The target was a helix-turn-helix protein from Algoriphagus.

Target sequence: MNHFILTESKRIEEIQTKLVQIESILLQTKTGLPNLLRTSEIKKILKIKDSTLATLRSNGTLPFVKIAGTIYYREEDIQNLIEKNYSGNDN

Starting nanobody (VHH) sequence: QVQLVESGGGLVQPGGRLRLSCAASGFTFSDYSMQWYRQSPGTERELVAAIDSDGEDTDYGDSVKGRFTISRDNAKTTVYLEMNSLKPEDTATYYCSAENDDGYYWGRGTQVTVSS

Predicted complex (target, then binder):
């Protein structure tokens, strides 16, 4: 009886510690610098060609960041593009 | 030093043809996708055509589709824009650009004027 209760208390403590660690990682991700993806990574994620990506940049469908002569994409903008075009949204 | 140099622009009558060239140097041309953009005074720059690094895939702006053809010659490090059935609305400065993970470069442009 007491051995079982002590074991469950330790497991609860371990879960709480891991939850705090996960929360800390998520908060750092939310408040830190955005995750930036390069052209090659976007092509793999969306399985599109350079010509299609150029069109998405030009018509404003996919925002980008230009830094020191190179372009990057915010991971958030890729996620938003996917969500905006999800047929399950009914609109 | 990266350079993109457009040529082949000029004055042409409606219904005419032009071929633009963009000679590239200072980077590994076969690793880059290439694009043609255009801009008229008072307007935003718009994509005209795009071509993948190996030349296998292309895309075009809606207003030029069926009239313009992009191509590339990786041995000559040159991208081309064949323009047919030209209209006054095609009057603009045409720019070539090159893009990959390592860079995004632009030429200085060449003027195309379509006027009767």
């Amino acid at each position: 009886m007491n051995h079982f209760i002590l074991t469950e208390s330790k497991r609860i403590e371990e879960i709480q510690t891991k939850l705090v660690q996960i929360e800390s990682i998520l908060l750092q991700t939310k408040t830190g610098l955005p995750n930036l993806l390069r052209t090659s990574e976007i092509k793999k994620i969306l399985k599109i060609k350079d010509s299609t990506l150029a069109t998405l940049r030009s018509n404003g469908t996919l925002p980008f960041v230009k830094i020191a002569g190179t372009i990057y994409y915010r991971e958030e903008d890729i996620q938003n593009l996917i969500e905006k075009n999800y047929s399950g949204n009914d609109n | 030093q990266v350079q993109l140099v457009e040529s082949g622009g000029g004055l042409v009558q409606p219904g005419g043809r032009l071929r633009l060239s963009c000679a590239a140097s200072g980077f590994t041309f076969s690793d880059y996708s290439m694009q043609w953009y255009r801009q008229s005074p008072g307007t935003e720059r718009e994509l005209v055509a795009a071509i993948d690094s190996d030349g296998e895939d292309t895309d075009y702006g809606d207003s030029v589709k069926g009239r313009f053809t992009i191509s590339r010659d990786n041995a000559k490090t040159t991208v081309y824009l064949e323009m047919n059935s030209l209209k006054p609305e095609d009057t603009a400065t045409y720019y070539c650009s090159a893009e990959n993970d390592d860079g995004y470069y632009w030429g200085r442009g060449t003027q195309v004027t379509v006027s009767s």

All structures and binding outcomes described here were computed, not measured.

## Mutant 1: A50Q

A50Q enlarged a CDR2 alanine (numbering is sequential along each chain) that rested against the target's S51. As predicted by the modelling, this was a large loss for binding, and the starting design remained the baseline. The mutant could not be placed reliably on the target. Probably the space beside S51 suited a methyl group and had no room for glutamine.

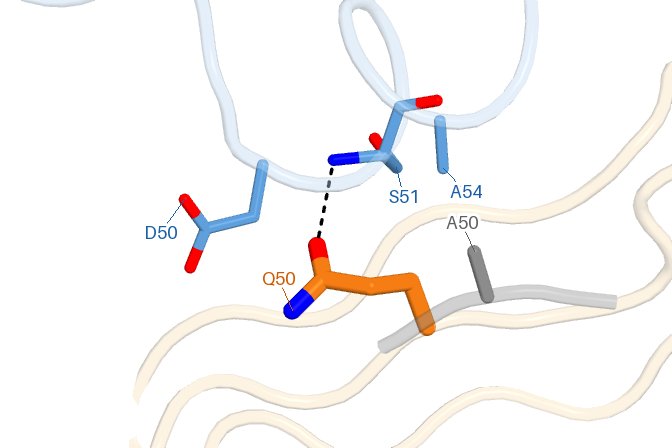
A50Q near target D50, S51 and A54, with the old side chain gray, the new one orange and target residues blue, as in all the close-ups. The close-ups each come from a single predicted structure, whose polar contacts are dashed; some don't hold up in repeat predictions, and the text doesn't count them.

## Mutant 2: E99F

In CDR3, E99 formed a salt bridge with target R57 and hydrogen-bonded to target T39, although it also lay near the like-charged target D50. Set against the target, E99F showed a loss in predicted affinity. No dependable pose emerged. Phenylalanine can make neither polar interaction, which probably cost more than any relief from repulsion gained.

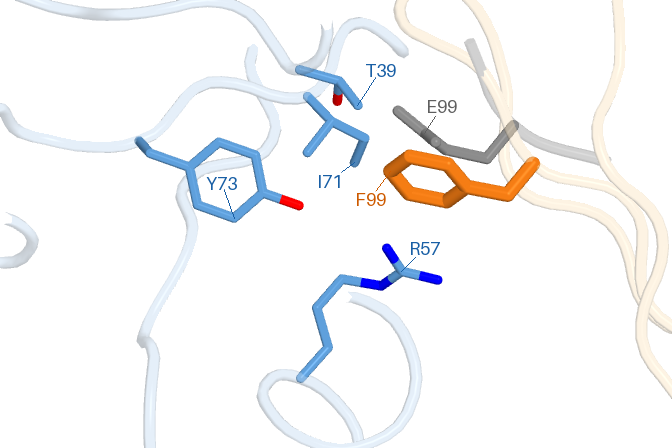
E99F with target T39, R57, I71 and Y73.

## Mutant 3: D52E+Y104W

The binder's D52, in CDR2, hydrogen-bonded to the backbone of target D50 and S51. Y104, in CDR3, leaned on target I71 and made a backbone-to-backbone hydrogen bond with target G69. With D52E+Y104W introduced, the computed verdict for binding was impairment. The binding geometry was uncertain. Both substitutions kept the side chain's character while enlarging it, and either might have spoiled a close fit.

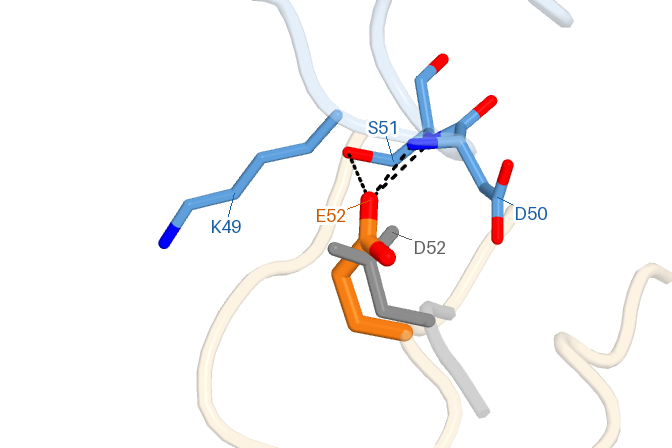
D52E with target K49, D50 and S51.

## Mutant 4: D101E+D102G

D101, in CDR3, lay against target R38 and S40, hydrogen-bonding to the backbone of T39 and S40 and to the S40 side chain. Its neighbor D102 only grazed target R38 and T70. The predicted effect of D101E+D102G on binding, judged against the baseline, was a large reduction. No trustworthy complex resulted. The richer contacts of D101 made it the likelier source, but glycine could also have loosened the loop.

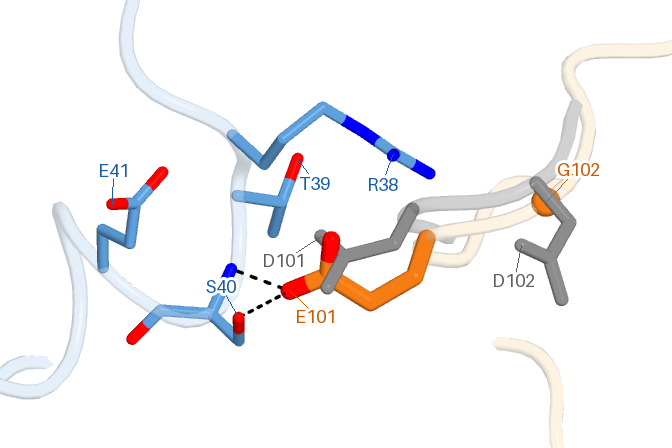
D101E+D102G with target R38, T39, S40 and E41.

## Mutant 5: D101E+Y104D

This mutant lengthened D101, the partner of target R38, T39 and S40, and put an acid in place of the Y104 ring beside target I71. By prediction, D101E+Y104D was a large loss for binding. Its placement was again unresolved. Glutamate may have overshot the hydrogen bonds, and a charge makes a poor partner for isoleucine, but the two effects could not be separated.

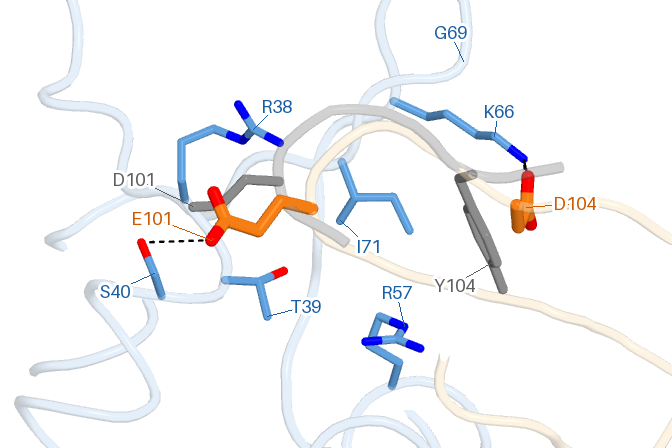
D101E+Y104D with target R38, T39, S40, R57, K66, G69 and I71.

## Mutant 6: D52E

Here D52E stood alone, adding a methylene to the side chain that held the backbone of target D50 and S51. The mutant showed a large loss in computed affinity and had no reliable pose. Since the charge was unchanged, reach was the likely problem: backbone hydrogen bonds demand precise placement. Why the setback was milder alongside Y104W was unclear.

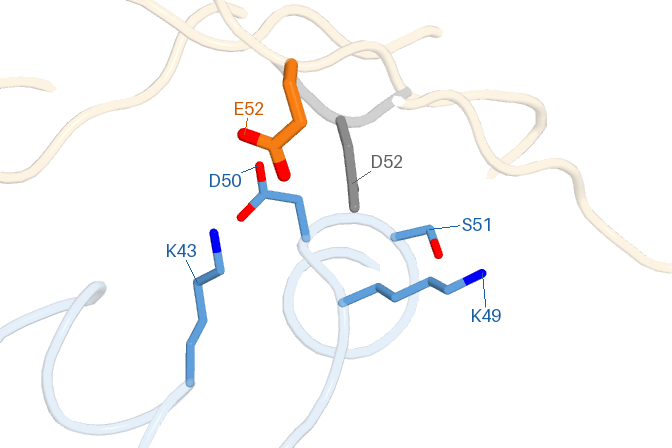
D52E with target K43, K49, D50 and S51.

## Mutant 7: S33G+T58A

S33, in CDR1, pressed against target D50, while the binder's T58, in CDR2, merely brushed target S51. With S33G+T58A introduced, the predicted verdict was improvement, and this became the baseline.

G33 and A58 made only faint contact, but their neighbors shifted. The binder's D52 stopped pressing on target D50, met target K49 and gained a hydrogen bond to target S51. The backbone of binder S53 also bonded to target D50. Trimming may have let CDR2 settle more favorably, though neither substitution could be credited alone.

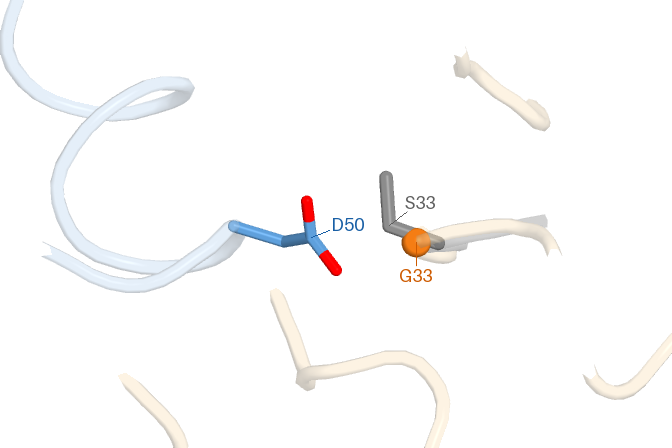
S33G with target D50.

## Mutant 8: D57G

The binder's D57, in CDR2, lay against target K49 and formed a salt bridge with it. The modelled effect of D57G on binding was an improvement, so it joined S33G+T58A in the baseline.

G57 only skimmed target S51, but the side chain of binder S53 gained a hydrogen bond to target D50. Exposed salt bridges are often worth little because water competes for both charges. Glycine may also have helped the loop adjust, or eased the crowding of acids.

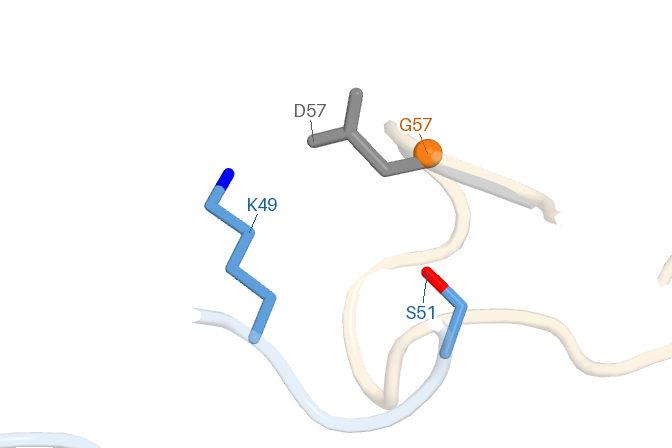
D57G with target K49 and S51.

## Mutant 9: D59G

D59, just past CDR2's tip, touched target S51 and hydrogen-bonded to target T55. In the prediction, D59G was a loss for binding. Glycine kept only a trace of the S51 contact, the hydrogen bond vanished, and framework residue L47 lost contact with target A54. Unlike the binder's D57, this aspartate apparently helped seat the nanobody against the target's helix.

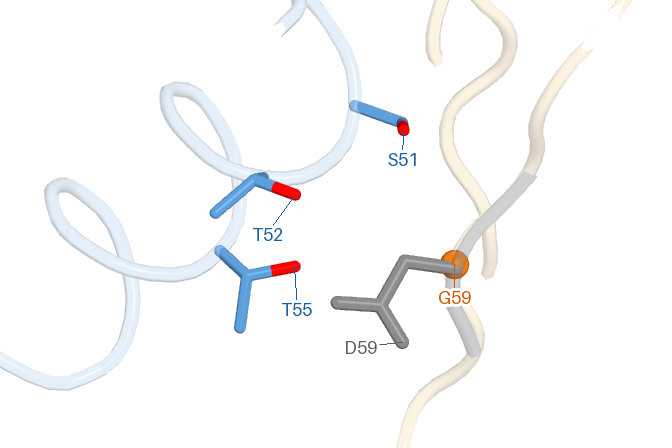
D59G with target S51, T52 and T55.

## Mutant 10: E99M

E99M put a flexible, uncharged side chain where glutamate had engaged target T39 and R57. Compared with the baseline, it showed a large loss in predicted affinity.

M99 touched target R57 and I71 but lacked the salt bridge and the T39 hydrogen bond. New hydrogen bonds appeared from binder G33, D102 and Y104, while binder Q35 and L47 lost contact with target A54 and T55, respectively. Together with E99F, this suggested that hydrophobic bulk could not replace the carboxylate.

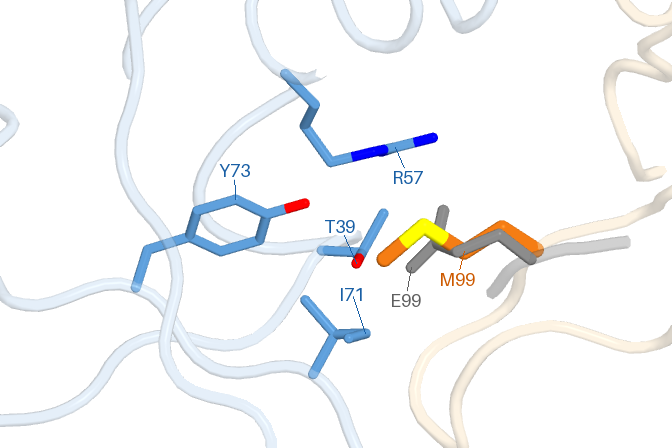
E99M with target T39, R57, I71 and Y73.

## Mutant 11: Y104L

In the baseline, Y104 lay against target K66 as well as I71, with its backbone bonded to target G69. Once Y104L was introduced, the computed verdict was severe impairment. Leucine preserved the G69 bond and the I71 contact but lost K66, and binder E99 fitted less closely against target T39. The ring probably spanned a surface that leucine could not, although these modest changes hardly explained so large a drop.

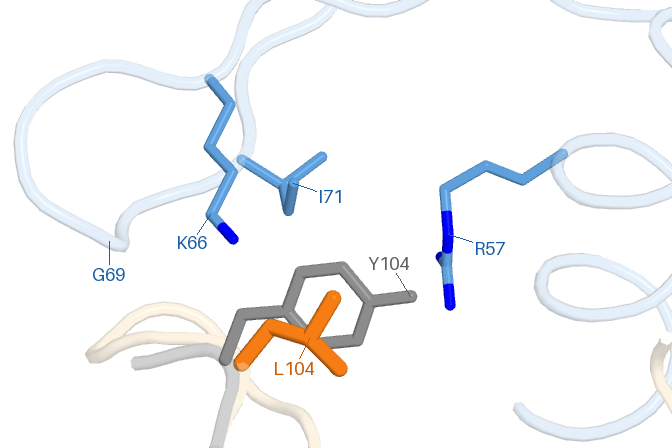
Y104L with target R57, K66, G69 and I71.

## Mutant 12: G33K+D101Q

G33 sat at the edge of target D50, and D101 held the target's R38–S40 stretch, now including a bond from its own backbone to R38. The expected effect of G33K+D101Q on binding was a large reduction. The complex could not be modelled with confidence. Lysine might have been too bulky to pair with D50, while glutamine changed both length and charge, so the cause stayed ambiguous.

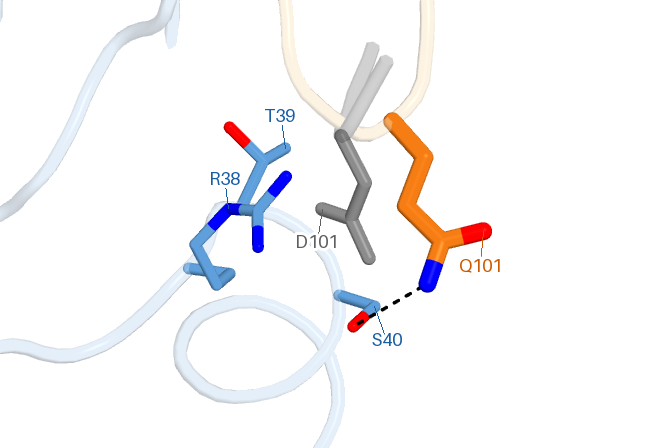
D101Q with target R38, T39 and S40.

## Mutant 13: D52L+S53G

The binder's D52 hydrogen-bonded to target S51 and the backbone of target D50, while S53 bonded to that same D50 through backbone and side chain. As modelled, D52L+S53G was a large loss for binding. No convincing pose remained. Neither replacement has a side chain that can hydrogen-bond, so the pair probably dismantled much of CDR2's polar network.

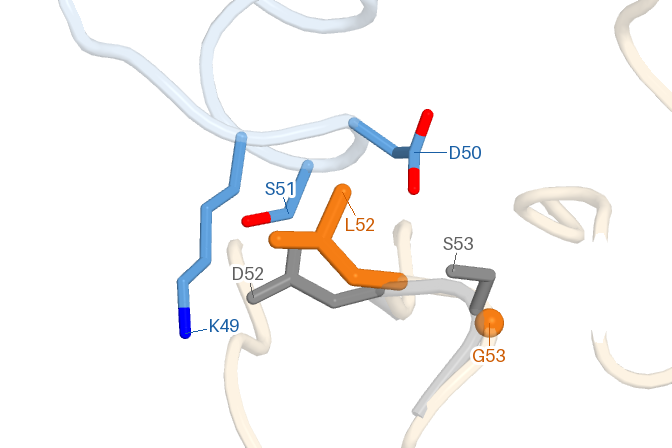
D52L+S53G, laid onto the earlier design's pose, with target K49, D50 and S51.

## Mutant 14: I51F+D101N

The binder's I51, in CDR2, had only marginal contact with target D50 and S51, whereas D101 was closely bonded to target R38, T39 and S40. I51F+D101N showed a large loss in predicted affinity, and its position on the target was uncertain. Asparagine keeps aspartate's size but drops its charge and swaps an acceptor for a donor. That could have mattered, but phenylalanine might also have distorted CDR2.

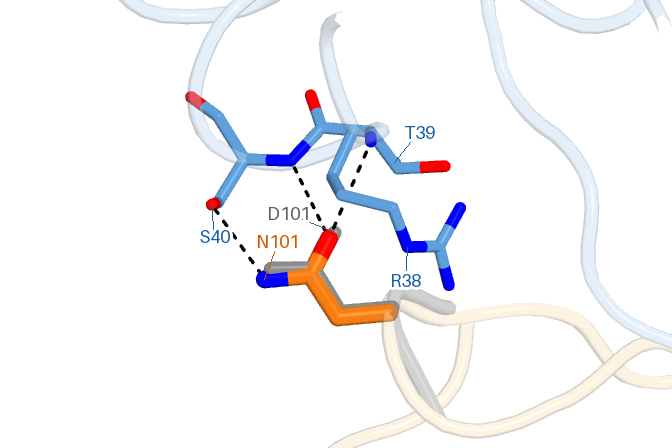
D101N with target R38, T39 and S40.

## Mutant 15: S53W

S53W placed a bulky ring where the binder's serine used both backbone and hydroxyl to bond with target D50. The predicted verdict was essentially no change, and the baseline was retained. W53 kept the backbone bond and lost the side-chain one. The hydroxyl thus seemed dispensable, and the ring presumably found room without adding useful contact.

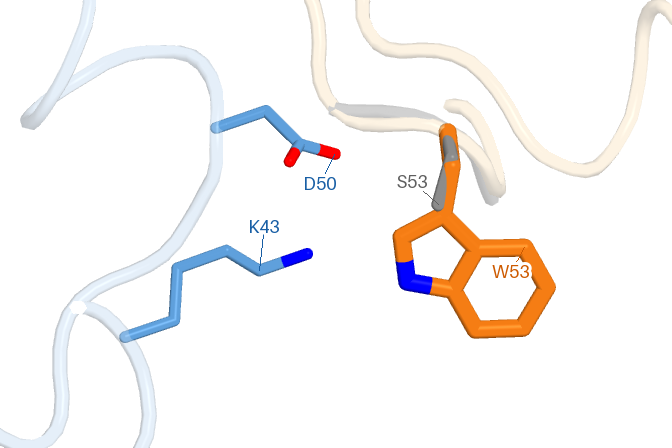
S53W with target K43 and D50.

## Mutant 16: D101Q

D101Q by itself replaced the aspartate bonded to target R38, T39 and S40 with a longer, neutral amide. Its computed effect on binding was a large reduction, and no credible pose was found. This showed that a change at D101 was enough to cause such a drop. A short carboxylate probably suited the backbone NH groups and the S40 hydroxyl, a reading consistent with the glutamate and asparagine double mutants.

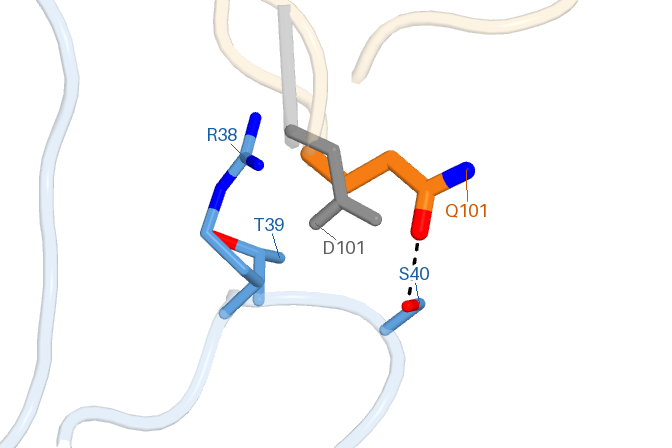
D101Q with target R38, T39 and S40.

## The resulting design

The best design carried S33G+D57G+T58A. It was predicted to bind far better than the starting nanobody, with moderate confidence in the modelled interface.

Final sequence: QVQLVESGGGLVQPGGRLRLSCAASGFTFSDYGMQWYRQSPGTERELVAAIDSDGEGADYGDSVKGRFTISRDNAKTTVYLEMNSLKPEDTATYYCSAENDDGYYWGRGTQVTVSS

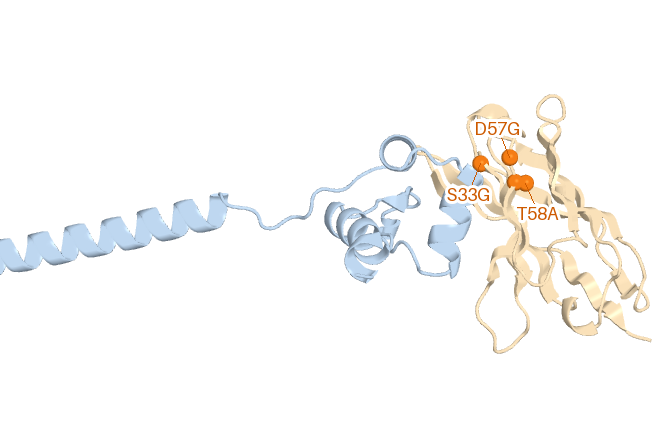
The whole final complex, with the target pale blue, the binder pale orange and side chains that differ from the start as orange spheres.

The predictions favored precisely placed acids on the binder: D101 against target R38–S40, E99 reaching target R57 and T39, D52 against target D50 and S51, and D59 bonded to target T55. They also favored the aromatic Y104 across target K66 and I71, and a small residue at binder position 50. The binder's L47 and Q35, never varied, supplied further contact with the target's helix around A54.

Predicted gains came from smaller side chains around these anchors, at binder positions 33 and 58 together and at 57, while position 53 tolerated bulk. The predictions argued against lengthening the binder's D52, replacing D101, making position 99 hydrophobic, stripping D59, putting glutamine at 50 or trading the ring at 104 for leucine.